# Exploring a minibinder interface with Contactin-associated protein-like 2

Our target was the F5/8 type C domain of human Contactin-associated protein-like 2.

Target sequence: CDEPLVSGLPHVAFSSSSSISGSYSPGYAKINKRGGAGGWSPSDSDHYQWLQVDFGNRKQISAIATQGRYSSSDWVTQYRMLYSDTGRNWKPYHQDGNIWAFPGNINSDGVVRHELQHPIIARYVRIVPLDWNGEGRIGLRIEVYGC

Starting minibinder: QPEVPFDEERFEDDLEPFTPRTQRRMRRMGRRWRRRHGNRDYRGFLQLLAREFAREDPKTAAQLEDIRDFLAQ

A model of the two together, with the target as the first chain:
Amino acid sequence: CDEPLVSGLPHVAFSSSSSISGSYSPGYAKINKRGGAGGWSPSDSDHYQWLQVDFGNRKQISAIATQGRYSSSDWVTQYRMLYSDTGRNWKPYHQDGNIWAFPGNINSDGVVRHELQHPIIARYVRIVPLDWNGEGRIGLRIEVYGC
Amino acid sequence: QPEVPFDEERFEDDLEPFTPRTQRRMRRMGRRWRRRHGNRDYRGFLQLLAREFAREDPKTAAQLEDIRDFLAQ
């Protein structure tokens, strides 16, 4: 159970709290892709932003991967994952007894992948940036693995 | 400022937001552009596409113009 769940999704499956413009919209936030501005960036870099993906039905999720925005100074260095079956009621992912803060990226092009100790079942996920490159802004591309 | 070349991988990535029918139409226009202009002036190509959709699908046209303007930076 390790198939890419995001790469095949249409643009309408993605949403976000905000984006700088259409070129930075969340549908361009696919891992290893360069469309638009090369990833998602919200209009402001703060702790209120999120990127959401609707898989269309419930999936077993085993791993998540992140990348910064292509060819930029914009990458997330730490994030939380939220999940939902409804898109309205969100649960944070827990690991080791904590709401888990995933270590993110250290540059714009490297892919950082994390296996979930506790696979989850959900239709929707949100990535909530907690910290990002101080010389740039929030910038994100993602993949989610499962079946 | 250097001209932005028509890169097929970039073009395919830019198309992802659109319906399969719209993508097919854009790919046909891309093939015609490349026959006439080679791999030159991707921003000019995006403007051509935006004009094609301006009346019937202004949201698609606006998205294409946004990418064109991003590439000018």

Every structure and binding effect here was predicted by computer rather than measured at the bench.

## Helices 1 and 4 against the target's loops

We began with R10Y and P17L in the binder's helix 1, and the design ranked far worse than the start. Arg10 had hydrogen-bonded to the backbone of target Gly36, while Pro17 had rested against target His11 and Tyr28. The variant could not be placed reliably on the target, so we had no new contacts to inspect.

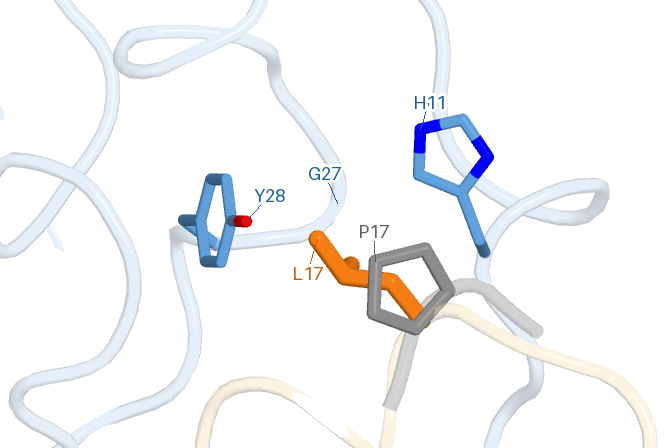
P17L is shown near target His11, Gly27 and Tyr28, with the old side chain gray, the new one orange and target residues blue. These views use one predicted model apiece and draw its polar contacts as dashes; the text goes by what most predictions agree on, which may be fewer bonds.

Round two made Q63Y and F70V in helix 4, and it too came out far behind in the prediction. Gln63 had hydrogen-bonded to target Tyr28 and the Gly22 backbone, and Phe70 had covered target Tyr24, Gly36 and Ala37. Valine may have been too small for that surface, but no trustworthy complex emerged to check this against. We kept the starting design.

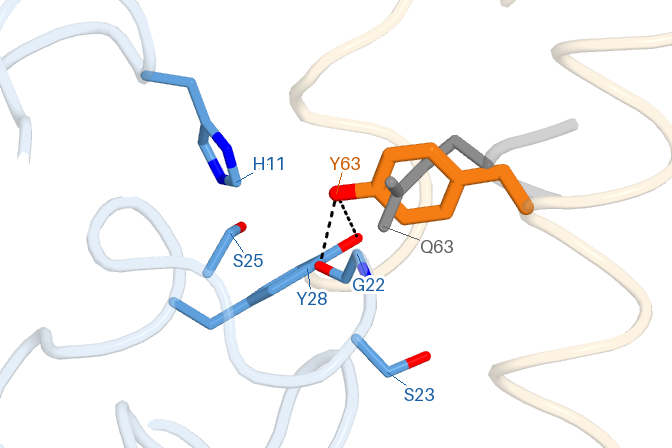
Q63Y is shown with target His11, Gly22, Ser23, Ser25 and Tyr28.

Next came D14N in helix 1 and I67F in helix 4, which together were predicted to improve binding. Asn14 kept the hydrogen bond to the target's Gly36 backbone, though the binder's backbone bond to target Tyr28 disappeared. Phe67 preserved a backbone bond to target Ser23 and added packing against Gly36, where the lack of a side chain can let a flat ring approach closely.

Elsewhere, Arg10 engaged target Arg34, while Pro17 let go of target Tyr28 and Gln63 of target Gly22. Either the ring or the removed charge might have helped, and both replacements entered the running best.

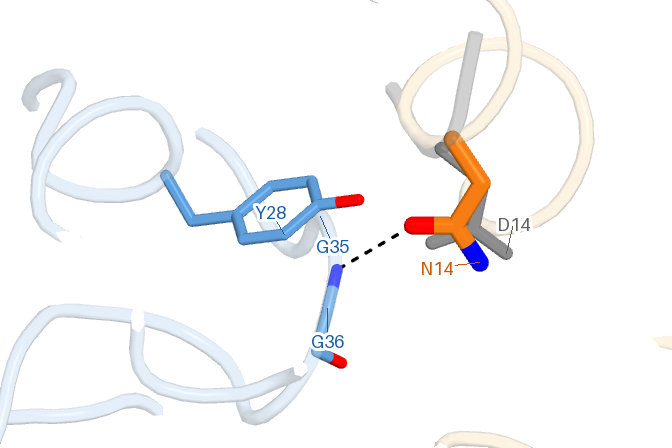
D14N is shown beside target Tyr28, Gly35 and Gly36.

## Around the target's His11 and Tyr28

Round four combined N14D, P17Q and Q63E, and was expected to give a much weaker binder. Yet Gln17 and Glu63 each gained a hydrogen bond to target Tyr28, and Asp14 still bonded to target Gly36. Meanwhile, Arg10 lost its packing against target Arg34, and Phe67 traded its bond to target Ser23 for packing. Perhaps the new carboxylates cost more to pull out of water than their bonds repaid.

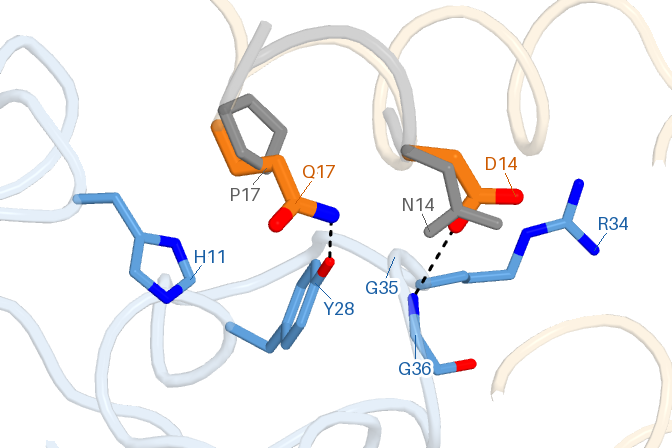
N14D and P17Q are shown with target His11, Tyr28, Arg34, Gly35 and Gly36.

With E9D, P17E and F67Q, the design ranked worse than the running best. In helix 1, Glu9 had formed a salt bridge with target Arg34, which the shorter Asp9 hardly reached. Glu17 and Gln67 both hydrogen-bonded to target Tyr28, but the ring against target Gly36 was gone, and Arg10 lost its hold on target Arg34 and Gly36. The gains at Tyr28 apparently could not make up for loosening that loop.

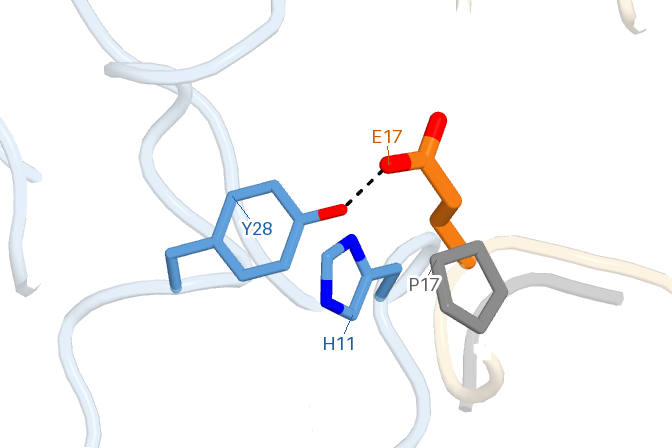
P17E is shown next to target His11 and Tyr28.

## The target's loop from Lys33 to Gly38

Round six tried D13Q in helix 1 and D66T in helix 4, a pair predicted to impair binding severely. Asp13 had made a salt bridge with target Lys33 and a hydrogen bond to the target's Arg34 backbone. Asp66 had hydrogen-bonded to target Ser21 and Ser23. Both acids looked like anchors, but the variant had no dependable binding arrangement, and we could not separate their effects.

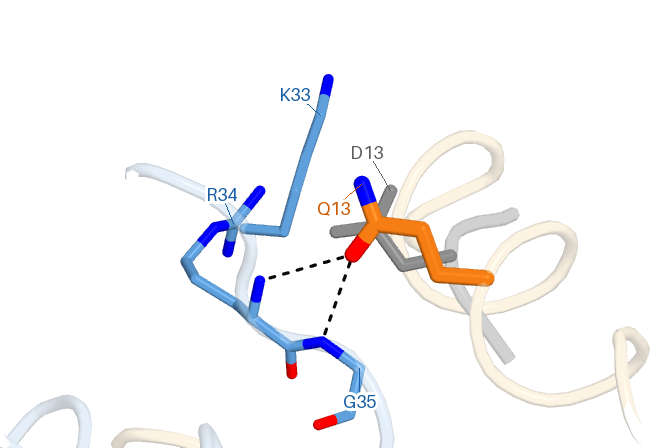
D13Q is shown alongside target Lys33, Arg34 and Gly35.

The replacements R10W, P17F and F67L came out behind in the prediction. Trp10 retained hydrogen bonds to the backbone of target Arg34 and Gly36, though its packing shifted from Arg34 to the neighboring glycines. Phe17 lay against target His11 and Tyr28, and Gln63 regained its original contacts. Leu67, however, only leaned on target Ser23, without the backbone bond or the Gly36 packing. That loss may have outweighed the gains.

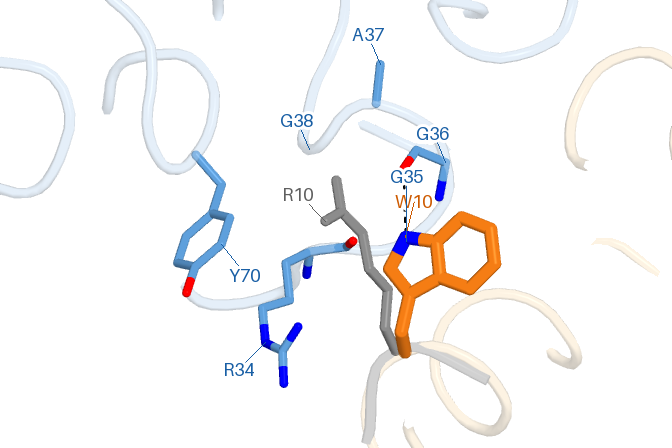
R10W is shown with target Arg34 through Gly38 and target Tyr70.

Round eight paired D13S with F67E and ranked far worse. The modelled placement was too uncertain to interpret, so we could reason only from the old contacts. Serine could not reproduce the salt bridge to target Lys33, and a charged glutamate seemed a poor substitute for the ring against target Gly36.

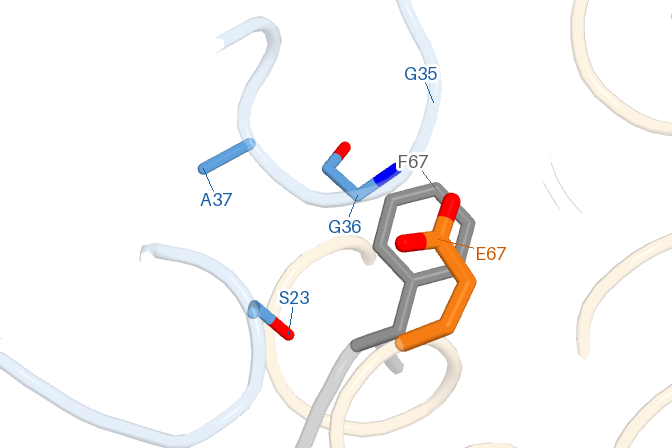
F67E is shown among target Ser23, Gly35, Gly36 and Ala37.

Then came R10L with L46I in helix 3, and this design was expected to be a weaker binder. Leu10 still touched target Arg34, but its hydrocarbon side chain could not donate arginine's hydrogen bonds to the target backbone. Neighboring Glu9 also lost its salt bridge. Binder position 46 made no lasting contact before or after, which left R10L the likelier cause. The design from round three remained the running best.

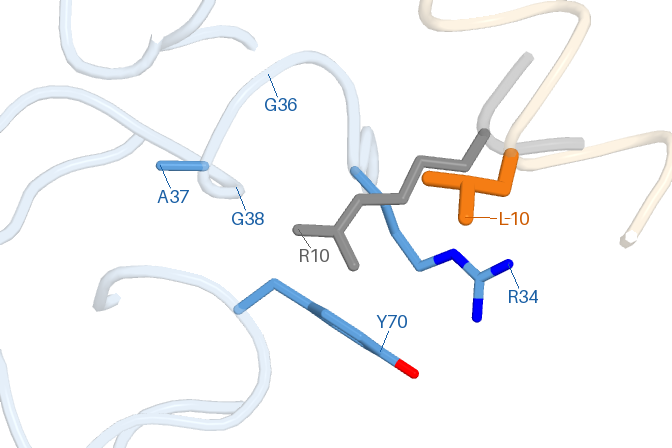
R10L is shown with target Arg34, Gly36, Ala37, Gly38 and Tyr70.

## Target Tyr28 and the binder's outlying positions

Round ten brought P2R, P17Q and G30A, and came out ahead in the prediction. Where Pro17 had touched only target His11, Gln17 also lay against target Tyr28 and hydrogen-bonded to it. Binder positions 2, in a loop, and 30, in helix 2, had no persistent target contact before or after.

The new bond plausibly helped, as might the removal of proline and glycine from helices, which they tend to destabilize. Remember that P17Q had also appeared in round four, so its companions mattered. All three replacements were carried forward.

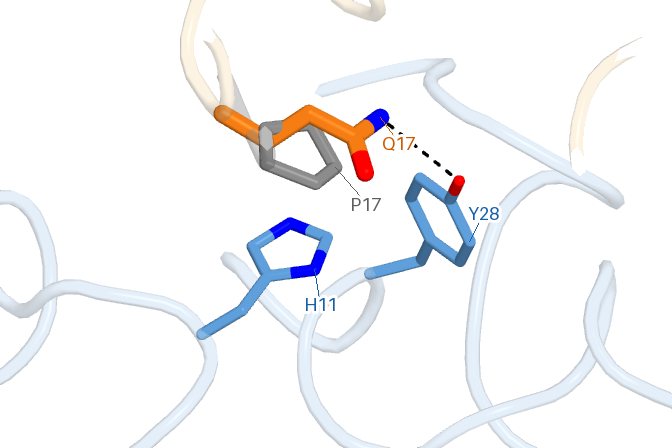
P17Q is shown beside target His11 and Tyr28.

In helix 4, K59R and Q63I together ranked better than that new running best. Neither lysine nor arginine at position 59 held on to the target, and Ile63 merely grazed target Tyr28, as Gln63 had. Asp66 gained packing against target Gly22, but the contacts did not really explain the result. Both replacements stayed.

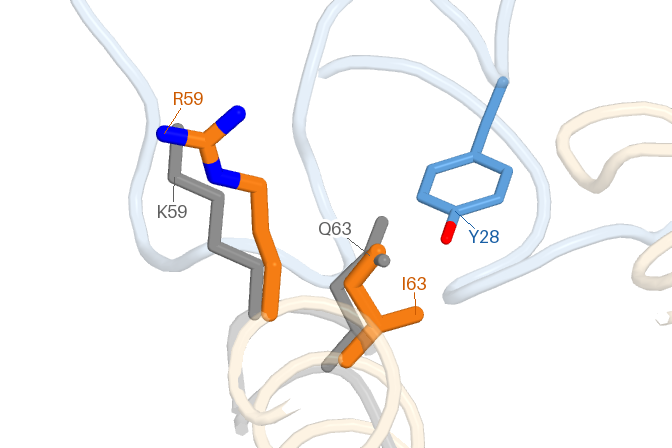
Q63I and K59R are shown with target Tyr28.

## The target's tyrosines and neighboring glycines

Round twelve introduced Q17D and F70M, which were predicted to impair binding greatly. Asp17 kept the bond and packing with target Tyr28 but no longer reached His11. Met70 covered target Tyr24 and Ala37, as Phe70 had, and added Ser23. Although other contacts appeared, including a bond from Asp7 to target Tyr70, Arg10 came away from target Arg34 and Gly36. That indirect loss may have mattered alongside the added charge and missing ring.

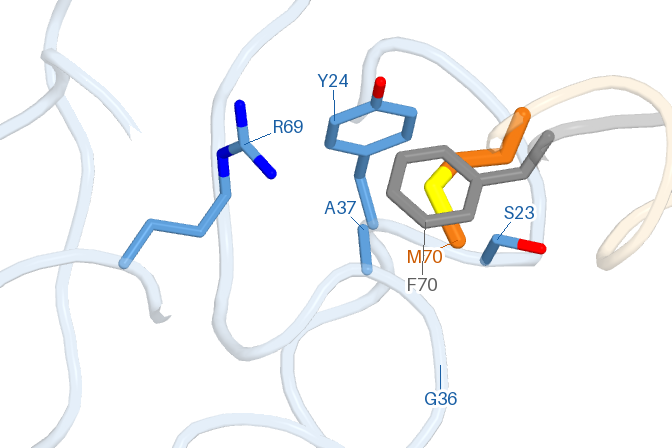
F70M is shown with target Ser23, Tyr24, Gly36, Ala37 and Arg69.

R10L, N14E and R34K, the last in the binder's own helix 2, came out far behind in the prediction. Leu10 only brushed the loop to which arginine had hydrogen-bonded, and lost the packing against target Tyr70. Glu14 kept the bond to target Gly36 and added one to Tyr28, while binder position 34 still had no stable contact. Glu16 also lost its salt bridge to target Lys30, suggesting a wider loosening of helix 1 from the target.

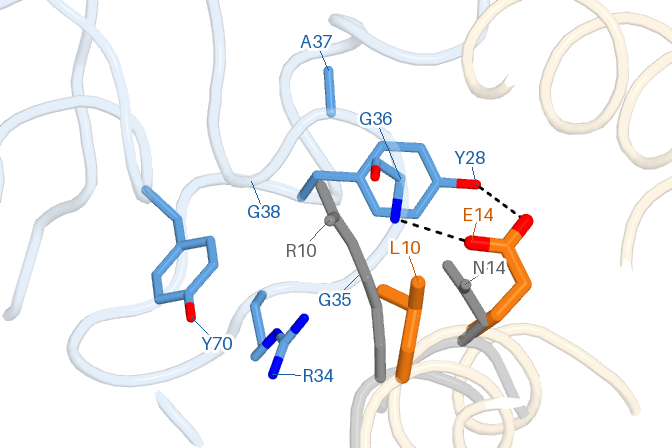
R10L and N14E are shown with target Tyr28, Arg34 through Gly38, and Tyr70.

Round fourteen made Q17P and L46M, and ranked far worse than the running best. Pro17 still sat against target His11 and Tyr28, but the hydrogen bond to Tyr28 vanished. Met46, like leucine, made no lasting target contact. This supported a role for glutamine at position 17, although an effect of Met46 on the binder's fold could not be excluded.

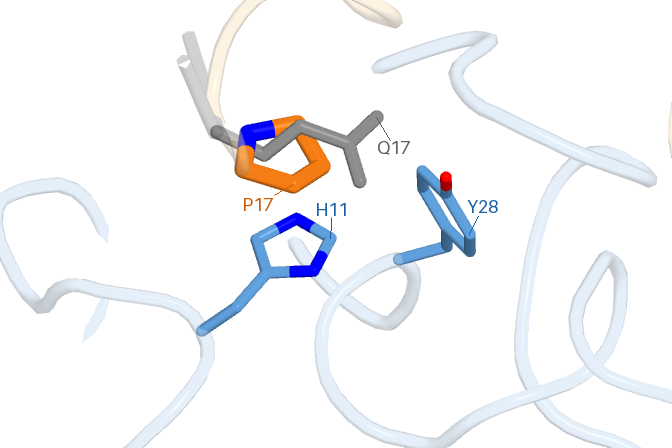
Q17P is shown near target His11 and Tyr28.

## The interface as a whole

The overall best design came from round eleven. It carried P2R, D14N, P17Q, G30A, K59R, Q63I and I67F, and ranked far better than the start, with a confidently predicted interface.

Final sequence: QREVPFDEERFEDNLEQFTPRTQRRMRRMARRWRRRHGNRDYRGFLQLLAREFAREDPRTAAILEDFRDFLAQ

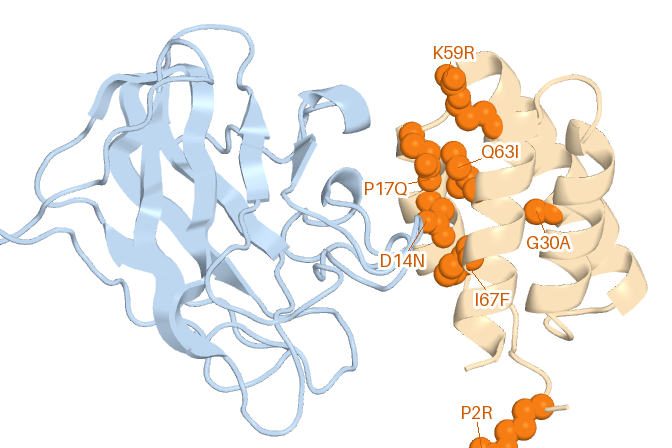
The whole final complex is shown with the target pale blue, the binder pale orange and side chains that differ from the start as orange spheres.

So what did this target want? Since replacements always came in groups, each preference remained an inference. On helix 1, the predictions favored acids facing the target's basic residues: Glu9 for Arg34, Asp13 for Lys33, and Glu16 for Lys30 and Lys33. They favored Arg10, a long hydrogen-bond donor, along the target's loop backbone, and neutral amides at 14 and 17, facing target Gly36 and Tyr28 respectively.

On helix 4, they favored Asp66 for bonding to target Ser21 and Ser23, and aromatic rings for packing: Phe67 against target Gly36, and Phe70 against target Tyr24 and Ala37.

Designs fell behind whenever they gave up Arg10, Asp13 or either ring, or introduced an acid at 14, 17, 63 or 67. Even beside a positively charged loop, the predictions favored keeping the existing acids with their partners over adding more.